# Side-chain swaps in a nanobody against 5-carboxymethyl-2-hydroxymuconate delta-isomerase

Our target is 5-carboxymethyl-2-hydroxymuconate delta-isomerase: MPHFIVECTENIREEARLPELFASVNTALAATGIFPLGGIRSRAHWIDTWQMADGKHDYAFVHMTLKIGSGRSLESRQEVGEMLFDLIKTHFASLMESRYLALSFEIAELHPTLNFKQNNVHALFK

Our starting binder is this nanobody: DVQLQASGGGSVQAGGSLRLSCVASQNILGKFILGWYRQVPGSQRERVALIVADMLLYAGSVEGRFTISRDNAKNSIYLQMNNLKPEDSAVYYCRAAYGDPYWGQGTQVTVSS

We number sequentially along each chain, without an antibody scheme. The site on the target has two helical stretches. One carries Ser24, Thr27, Ala28, Ala31 and Thr32, then runs into a loop at Gly33 and Ile34. The other carries Glu79, Val80, Met83, Asp86, Leu87 and Thr90.

The nanobody meets this surface with Ile33 from CDR1; Leu50, Val52, Met55 and Leu57 from CDR2; and Arg95, Tyr98 and Gly99 from CDR3. Its framework Arg47 forms salt bridges with target Glu82 and Asp86. Every structure and outcome here is a prediction from a modeled interface, and nothing is measured. Each trial is built on, and compared with, the best design so far, which we call the parent.

Trial 1. We begin with p.Arg95Asn + p.Tyr98Ser, a large predicted loss. In the parent, Arg95 forms a salt bridge with target Glu79, and Tyr98 lies against target Ala31, Thr32 and Gly33. The variant gives up both a charge and a ring and cannot be placed reliably, so we cannot divide the blame.

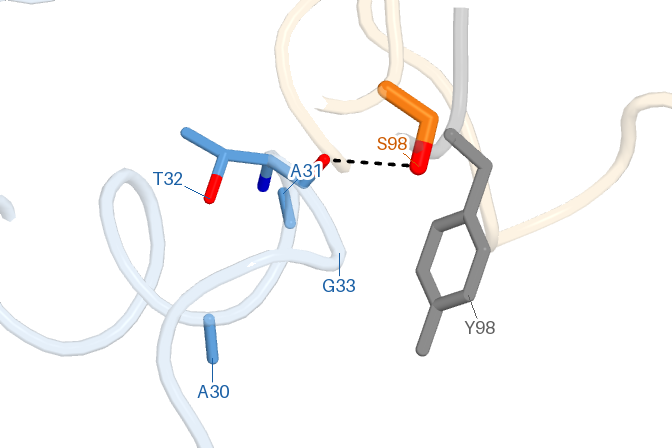
The p.Tyr98Ser swap, with the old side chain in gray, the new in orange, and target Ala30, Ala31, Thr32 and Gly33 in blue. Each close-up shows one of several predicted models, with close polar atoms joined by dashes; the text follows the consensus of the predictions, so the two can differ.

Trial 2. With p.Leu57Phe + p.Tyr98Phe, the design ranks far lower. One swap adds bulk where leucine touches target Leu87, and the other removes the tyrosine's hydroxyl. Either might be responsible, and no dependable arrangement emerges to tell us which.

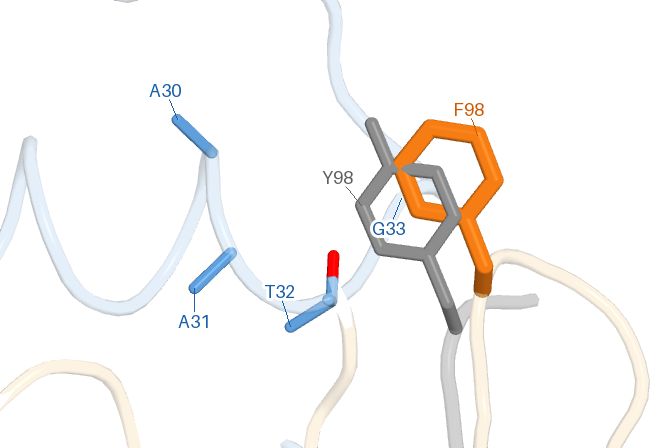
The p.Tyr98Phe swap beside target Ala30, Ala31, Thr32 and Gly33.

Trial 3. Next is p.Ala97Trp + p.Gly99His, a predicted gain. Where Ala97 only grazes target Ala31, tryptophan spans both helices, reaching Thr32, Glu79 and Val80. His99 keeps the glycine's backbone-to-backbone hydrogen bond with target Thr32, adds a hydrogen bond to the backbone of Gly33, and rests against Gly33 and Ile34. Binder Tyr98 lets go of target Ala31. The larger side chains probably fill unused space, though this trial cannot credit either alone. We carry both forward.

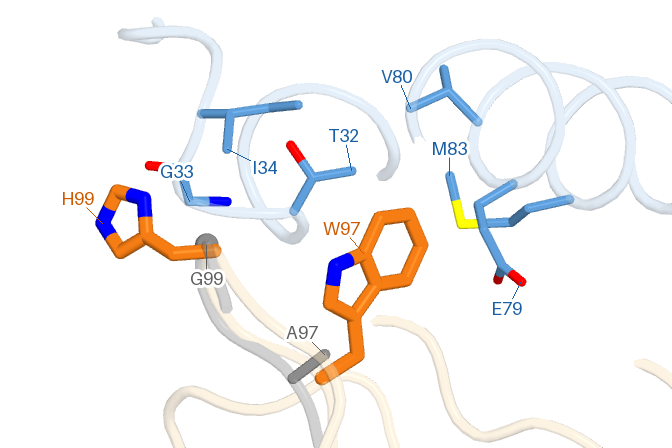
The p.Ala97Trp + p.Gly99His swaps among target Thr32, Gly33, Ile34, Glu79, Val80 and Met83.

Trial 4. With p.Arg95Lys, predicted affinity is higher. Lysine keeps the salt bridge to target Glu79, while binder Ile33 loses touch with target Met83, and binder His99 with target Ile34. The contacts do not explain the gain, although a smaller charged group may fit better here. This design becomes the parent.

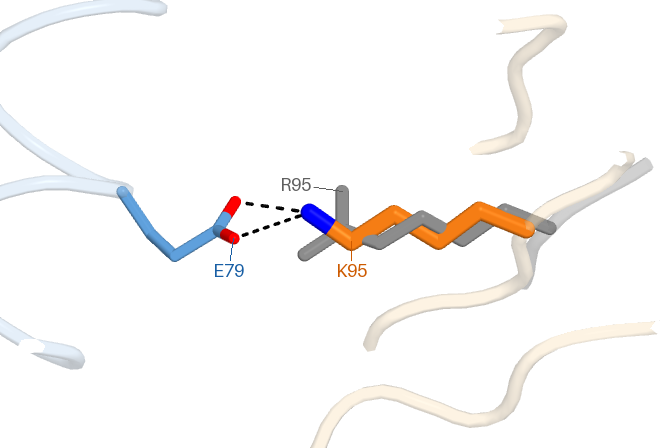
The p.Arg95Lys swap facing target Glu79.

Trial 5. The swap p.Ile28Val leaves the ranking essentially unchanged. Neither side chain at this CDR1 position makes lasting contact with the target, which probably explains why trimming it matters so little. We keep the parent, with Ile28.

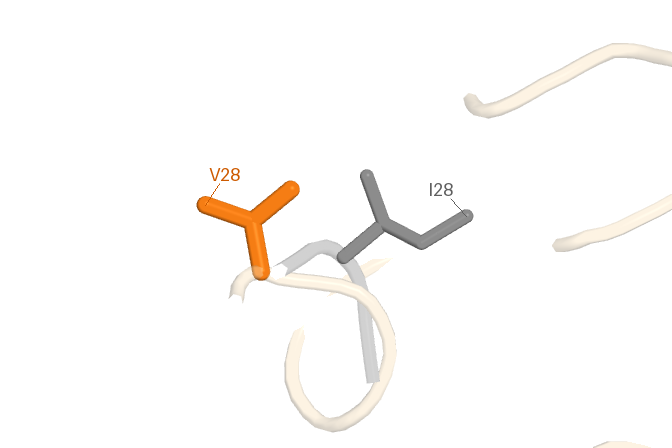
The p.Ile28Val swap, with no target residue near enough to draw.

Trial 6. Now take p.Trp97Ser, which ranks lower. The parent's tryptophan covers target Thr32, Glu79, Val80 and Met83, whereas serine merely brushes Ala31. With this position isolated, we can infer that the broad ring contributes in its own right.

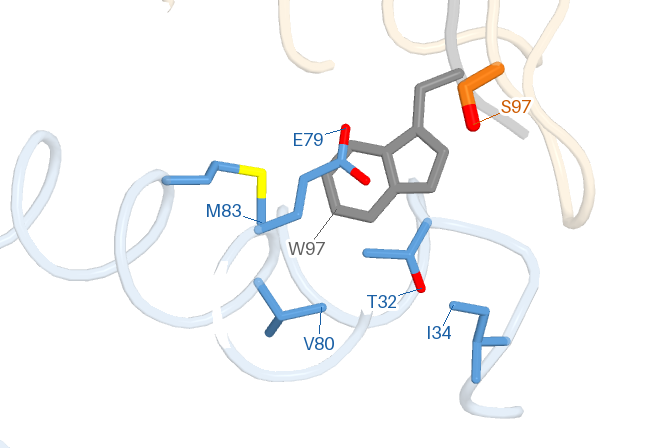
The p.Trp97Ser swap with target Thr32, Ile34, Glu79, Val80 and Met83.

Trial 7. For p.Ile33Phe + p.Leu57Ser, predicted affinity is much lower. In the parent, Ile33 sits against target Ala31 and Thr32, and Leu57 against target Leu87. A ring could crowd the first spot and serine could leave the second uncovered, but the variant has no trustworthy placement to check.

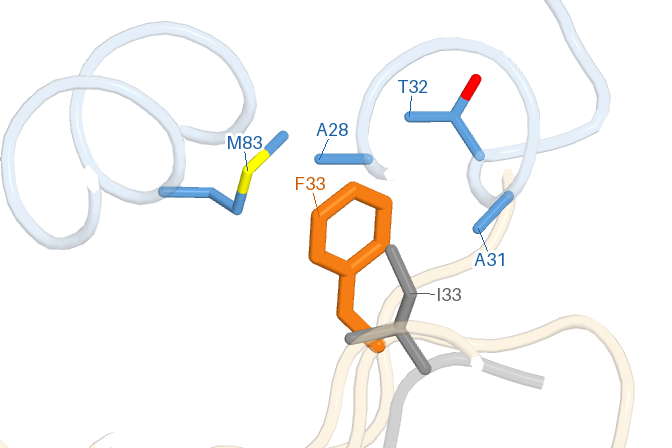
The p.Ile33Phe swap near target Ala28, Ala31, Thr32 and Met83.

Trial 8. The swap p.Met55Ser brings a large predicted loss. Methionine stretches across target Ser24, Thr27 and Ala28 on one helix and Leu87 on the other. Serine holds none of these contacts, presumably because it is too short and polar for the space between them.

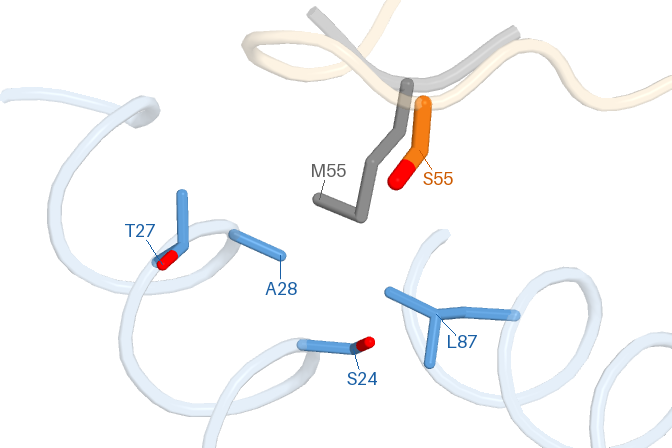
The p.Met55Ser swap with target Ser24, Thr27, Ala28 and Leu87.

Trial 9. Combining p.Val52Tyr + p.Tyr98Arg, we get a design that ranks far lower. The parent's compact Val52 nestles against target Ala28 and Met83, where tyrosine may not fit. Arginine, meanwhile, puts a charge in place of the ring touching target Gly33. The variant's position is uncertain, so both explanations remain guesses.

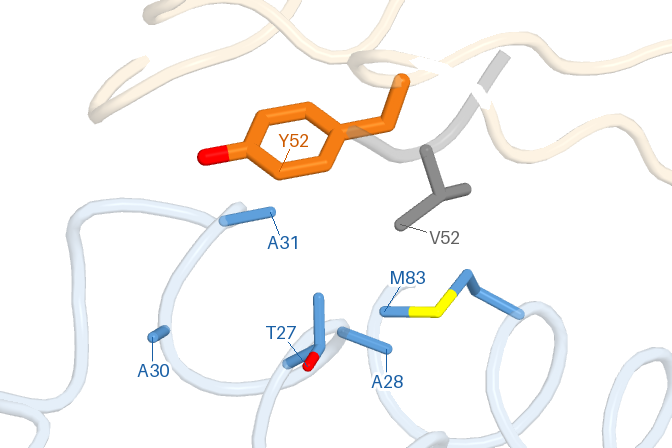
The p.Val52Tyr swap, laid onto the parent's pose, near target Thr27, Ala28, Ala31 and Met83.

Trial 10. With p.Lys95Leu, the predicted loss is large. The salt bridge to target Glu79 disappears, and leucine finds no stable contact in exchange. Since arginine and lysine both make that bridge, positive charge looks like the important feature.

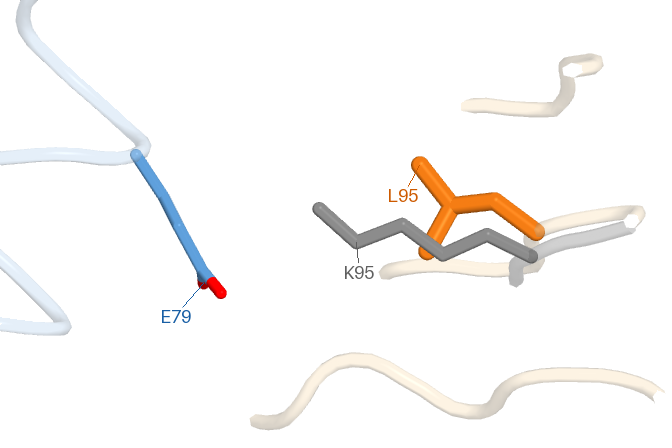
The p.Lys95Leu swap opposite target Glu79.

Trial 11. The pair p.Lys95Asn + p.His99Trp ranks much lower. Asn95 loses the pairing with target Glu79. Trp99 keeps the backbone bond to target Thr32 and touches Gly33, Ile34 and Arg72, but lacks histidine's hydrogen bond to Gly33. Binder Trp97 also slips off target Met83. The added packing apparently cannot repay these losses.

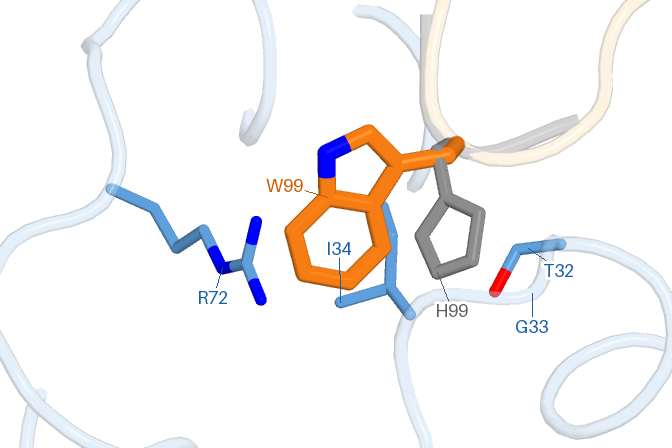
The p.His99Trp swap beside target Thr32, Gly33, Ile34 and Arg72.

Trial 12. For p.Met55Asp, predicted affinity is far lower. Of methionine's contacts across the two helices, only a glancing touch on target Ser24 remains. Aspartate is short, and its charge is likely costly to bury beside target Ala28 and Leu87.

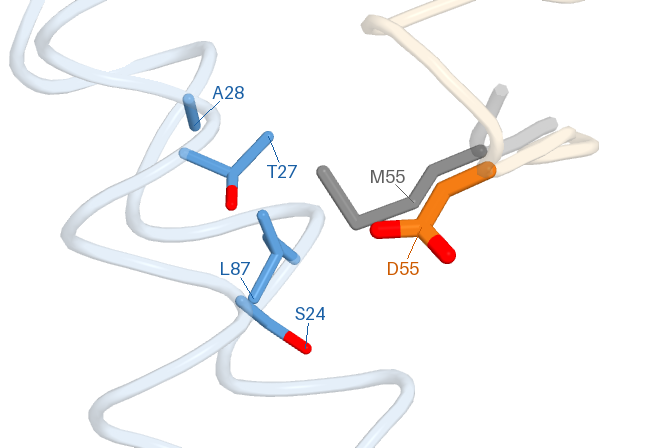
The p.Met55Asp swap with target Ser24, Thr27, Ala28 and Leu87.

Trial 13. We move to p.Met55Ala + p.Tyr98Thr and see a large predicted loss. Both side chains shrink, one where the parent bridges the helices and one where it meets target Gly33, and no convincing complex results. Losing methionine's reach may be enough, judging by trial 8, but the effects are not separated here.

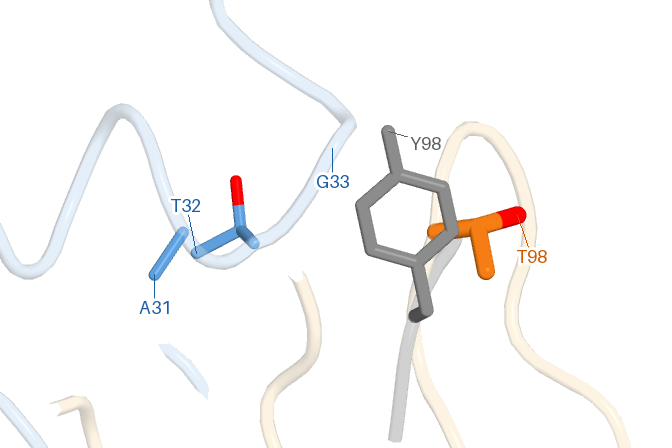
The p.Tyr98Thr swap near target Ala31, Thr32 and Gly33.

Trial 14. On its own, p.Tyr98Glu ranks far lower. Glutamate still touches target Gly33, while binder His99 picks up target Ile34 and binder Trp97 loses target Met83. These small shifts hardly explain so large a drop. The ring may help shape CDR3, or a negative charge may be unwelcome.

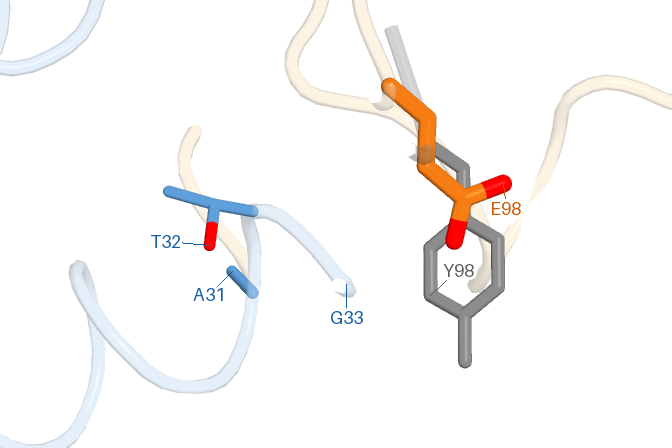
The p.Tyr98Glu swap near target Ala31, Thr32 and Gly33.

Trial 15. With p.Leu50Phe + p.Met55Phe, predicted affinity is much lower. Binder position 50 trades target Met83 for Asp86, and Phe55 keeps target Ser24 and Thr27 but loses Ala28 and Leu87. Hydrophobic character alone seems insufficient, since these rigid rings miss the nonpolar partners that the original chains reach.

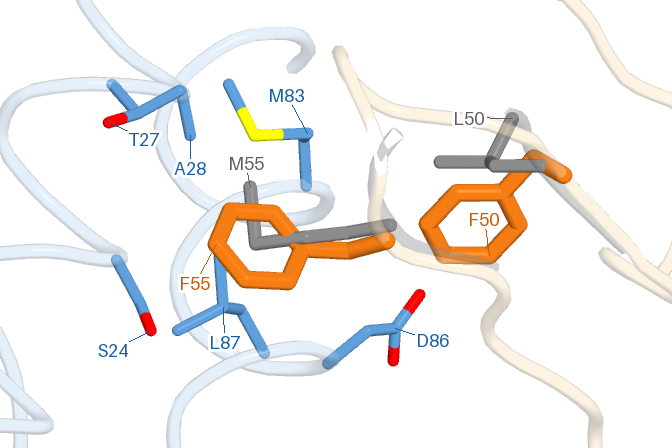
The p.Leu50Phe + p.Met55Phe swaps among target Ser24, Thr27, Ala28, Met83, Asp86 and Leu87.

Trial 16. The swap p.Ile33Pro gives a large predicted loss. Proline retains target Ala31 and Thr32 and adds Met83. Binder Phe32 now meets target Thr32, and binder Asp100 forms a salt bridge with target Arg72. However, Trp97 leaves target Glu79 and Val80, and Tyr98 leaves target Gly33. Proline seems to rearrange the interface at the expense of more valuable CDR3 packing.

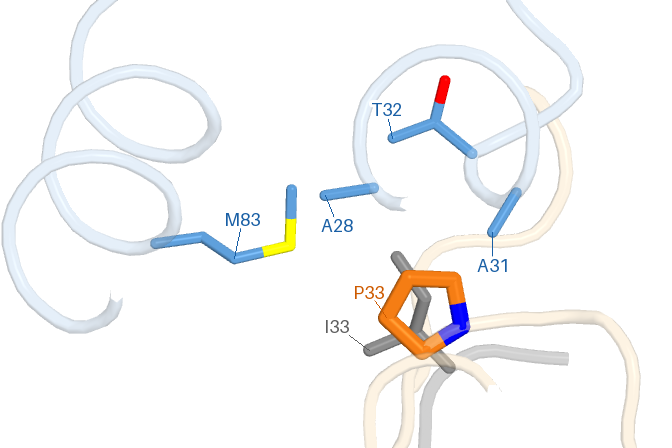
The p.Ile33Pro swap with target Ala28, Ala31, Thr32 and Met83.

Trial 17. Consider p.Lys95Pro + p.His99Asn, which ranks far lower. It removes the charge that pairs with target Glu79 and the ring that lies on target Gly33. Proline may also distort the base of CDR3, although the variant settles into no clear orientation that we could inspect.

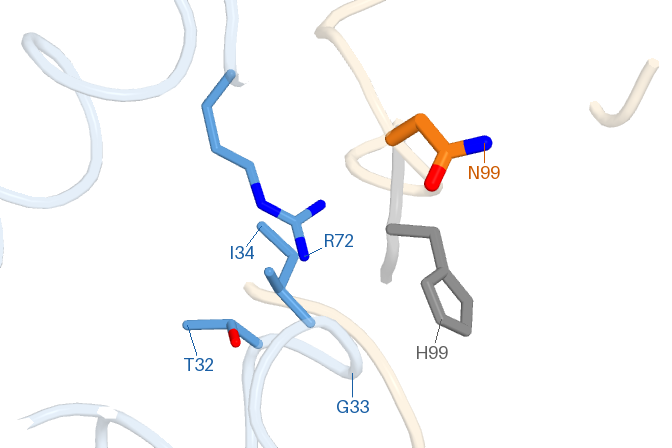
The p.His99Asn swap beside target Thr32, Gly33, Ile34 and Arg72.

Trial 18. For p.Leu57Gln, the predicted loss is large. Glutamine still reaches target Leu87 and even adds Asp86, so the contacts alone do not account for it. A polar amide is plausibly a poor substitute for leucine against a nonpolar neighbor.

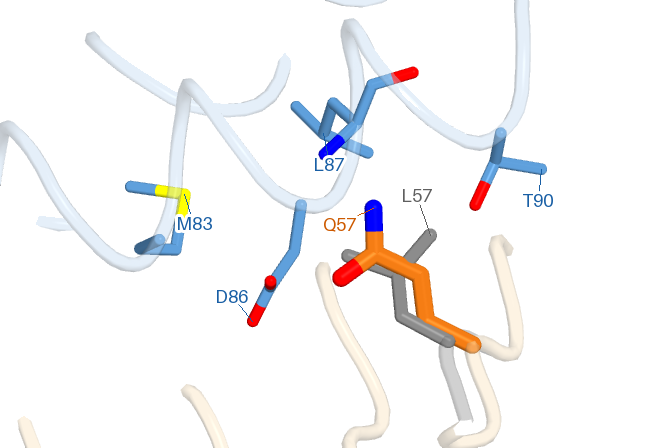
The p.Leu57Gln swap with target Met83, Asp86, Leu87 and Thr90.

Trial 19. With p.Ile33Val + p.Met55Gln, the design ranks much lower. Valine keeps target Ala31 and Thr32 and adds Met83, while glutamine exchanges methionine's packing for a hydrogen bond to target Ser24. Elsewhere, binder Leu57 gains target Asp86, His99 gains target Ile34, and Trp97 loses target Met83. Earlier trials make position 55 the likelier cause, without clearing valine.

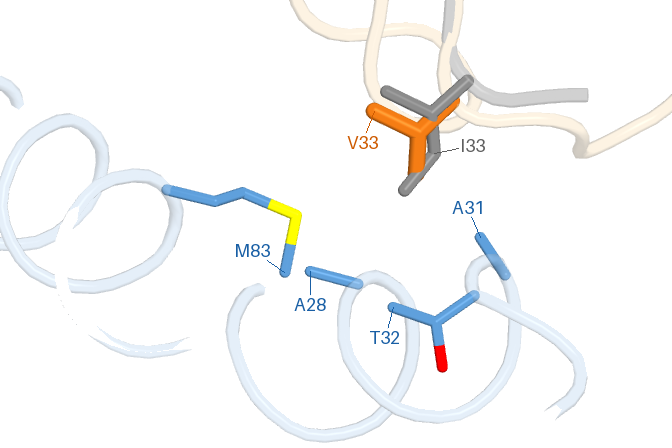
The p.Ile33Val swap near target Ala28, Ala31, Thr32 and Met83.

The best design overall comes from trial 4 and carries p.Arg95Lys + p.Ala97Trp + p.Gly99His. It ranks higher than the start, and its interface is predicted with moderate confidence.

Here is its sequence: DVQLQASGGGSVQAGGSLRLSCVASQNILGKFILGWYRQVPGSQRERVALIVADMLLYAGSVEGRFTISRDNAKNSIYLQMNNLKPEDSAVYYCKAWYHDPYWGQGTQVTVSS

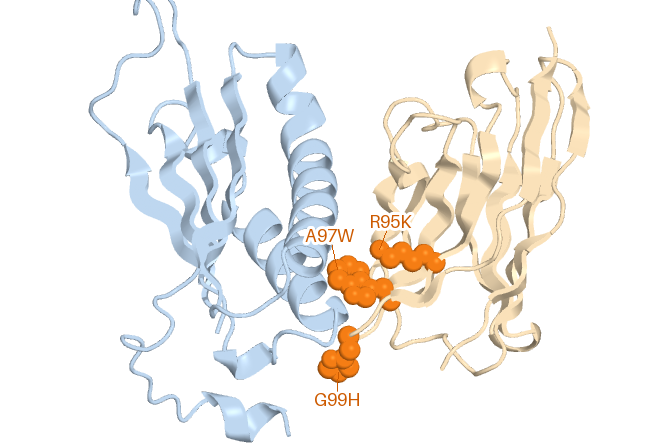
The whole final complex, with the target pale blue, the binder pale orange, and the side chains changed by p.Arg95Lys + p.Ala97Trp + p.Gly99His as orange spheres.

So what does this target want? In CDR3, the predictions favor a positive charge at 95 facing target Glu79, with lysine ahead of arginine, and a broad tryptophan at 97 spanning the helices. They favor keeping Tyr98. His99 hydrogen-bonds to the target backbone at Thr32 and Gly33, though its own benefit is never isolated.

Elsewhere, they favor nonpolar side chains without rings: a long, flexible methionine at 55, leucine at 57 against target Leu87, and isoleucine at 33 against target Ala31 and Thr32. Binder Leu50 and Val52 cover target Met83, but the evidence for them comes only from paired swaps, and the salt bridge from binder Arg47 to target Asp86 goes untested. The predictions argue against neutralizing 95, shrinking 97, making 55 or 57 polar, and placing glutamate at 98 or proline at 33. More tentatively, they discourage bulky rings at the CDR1 and CDR2 contacts.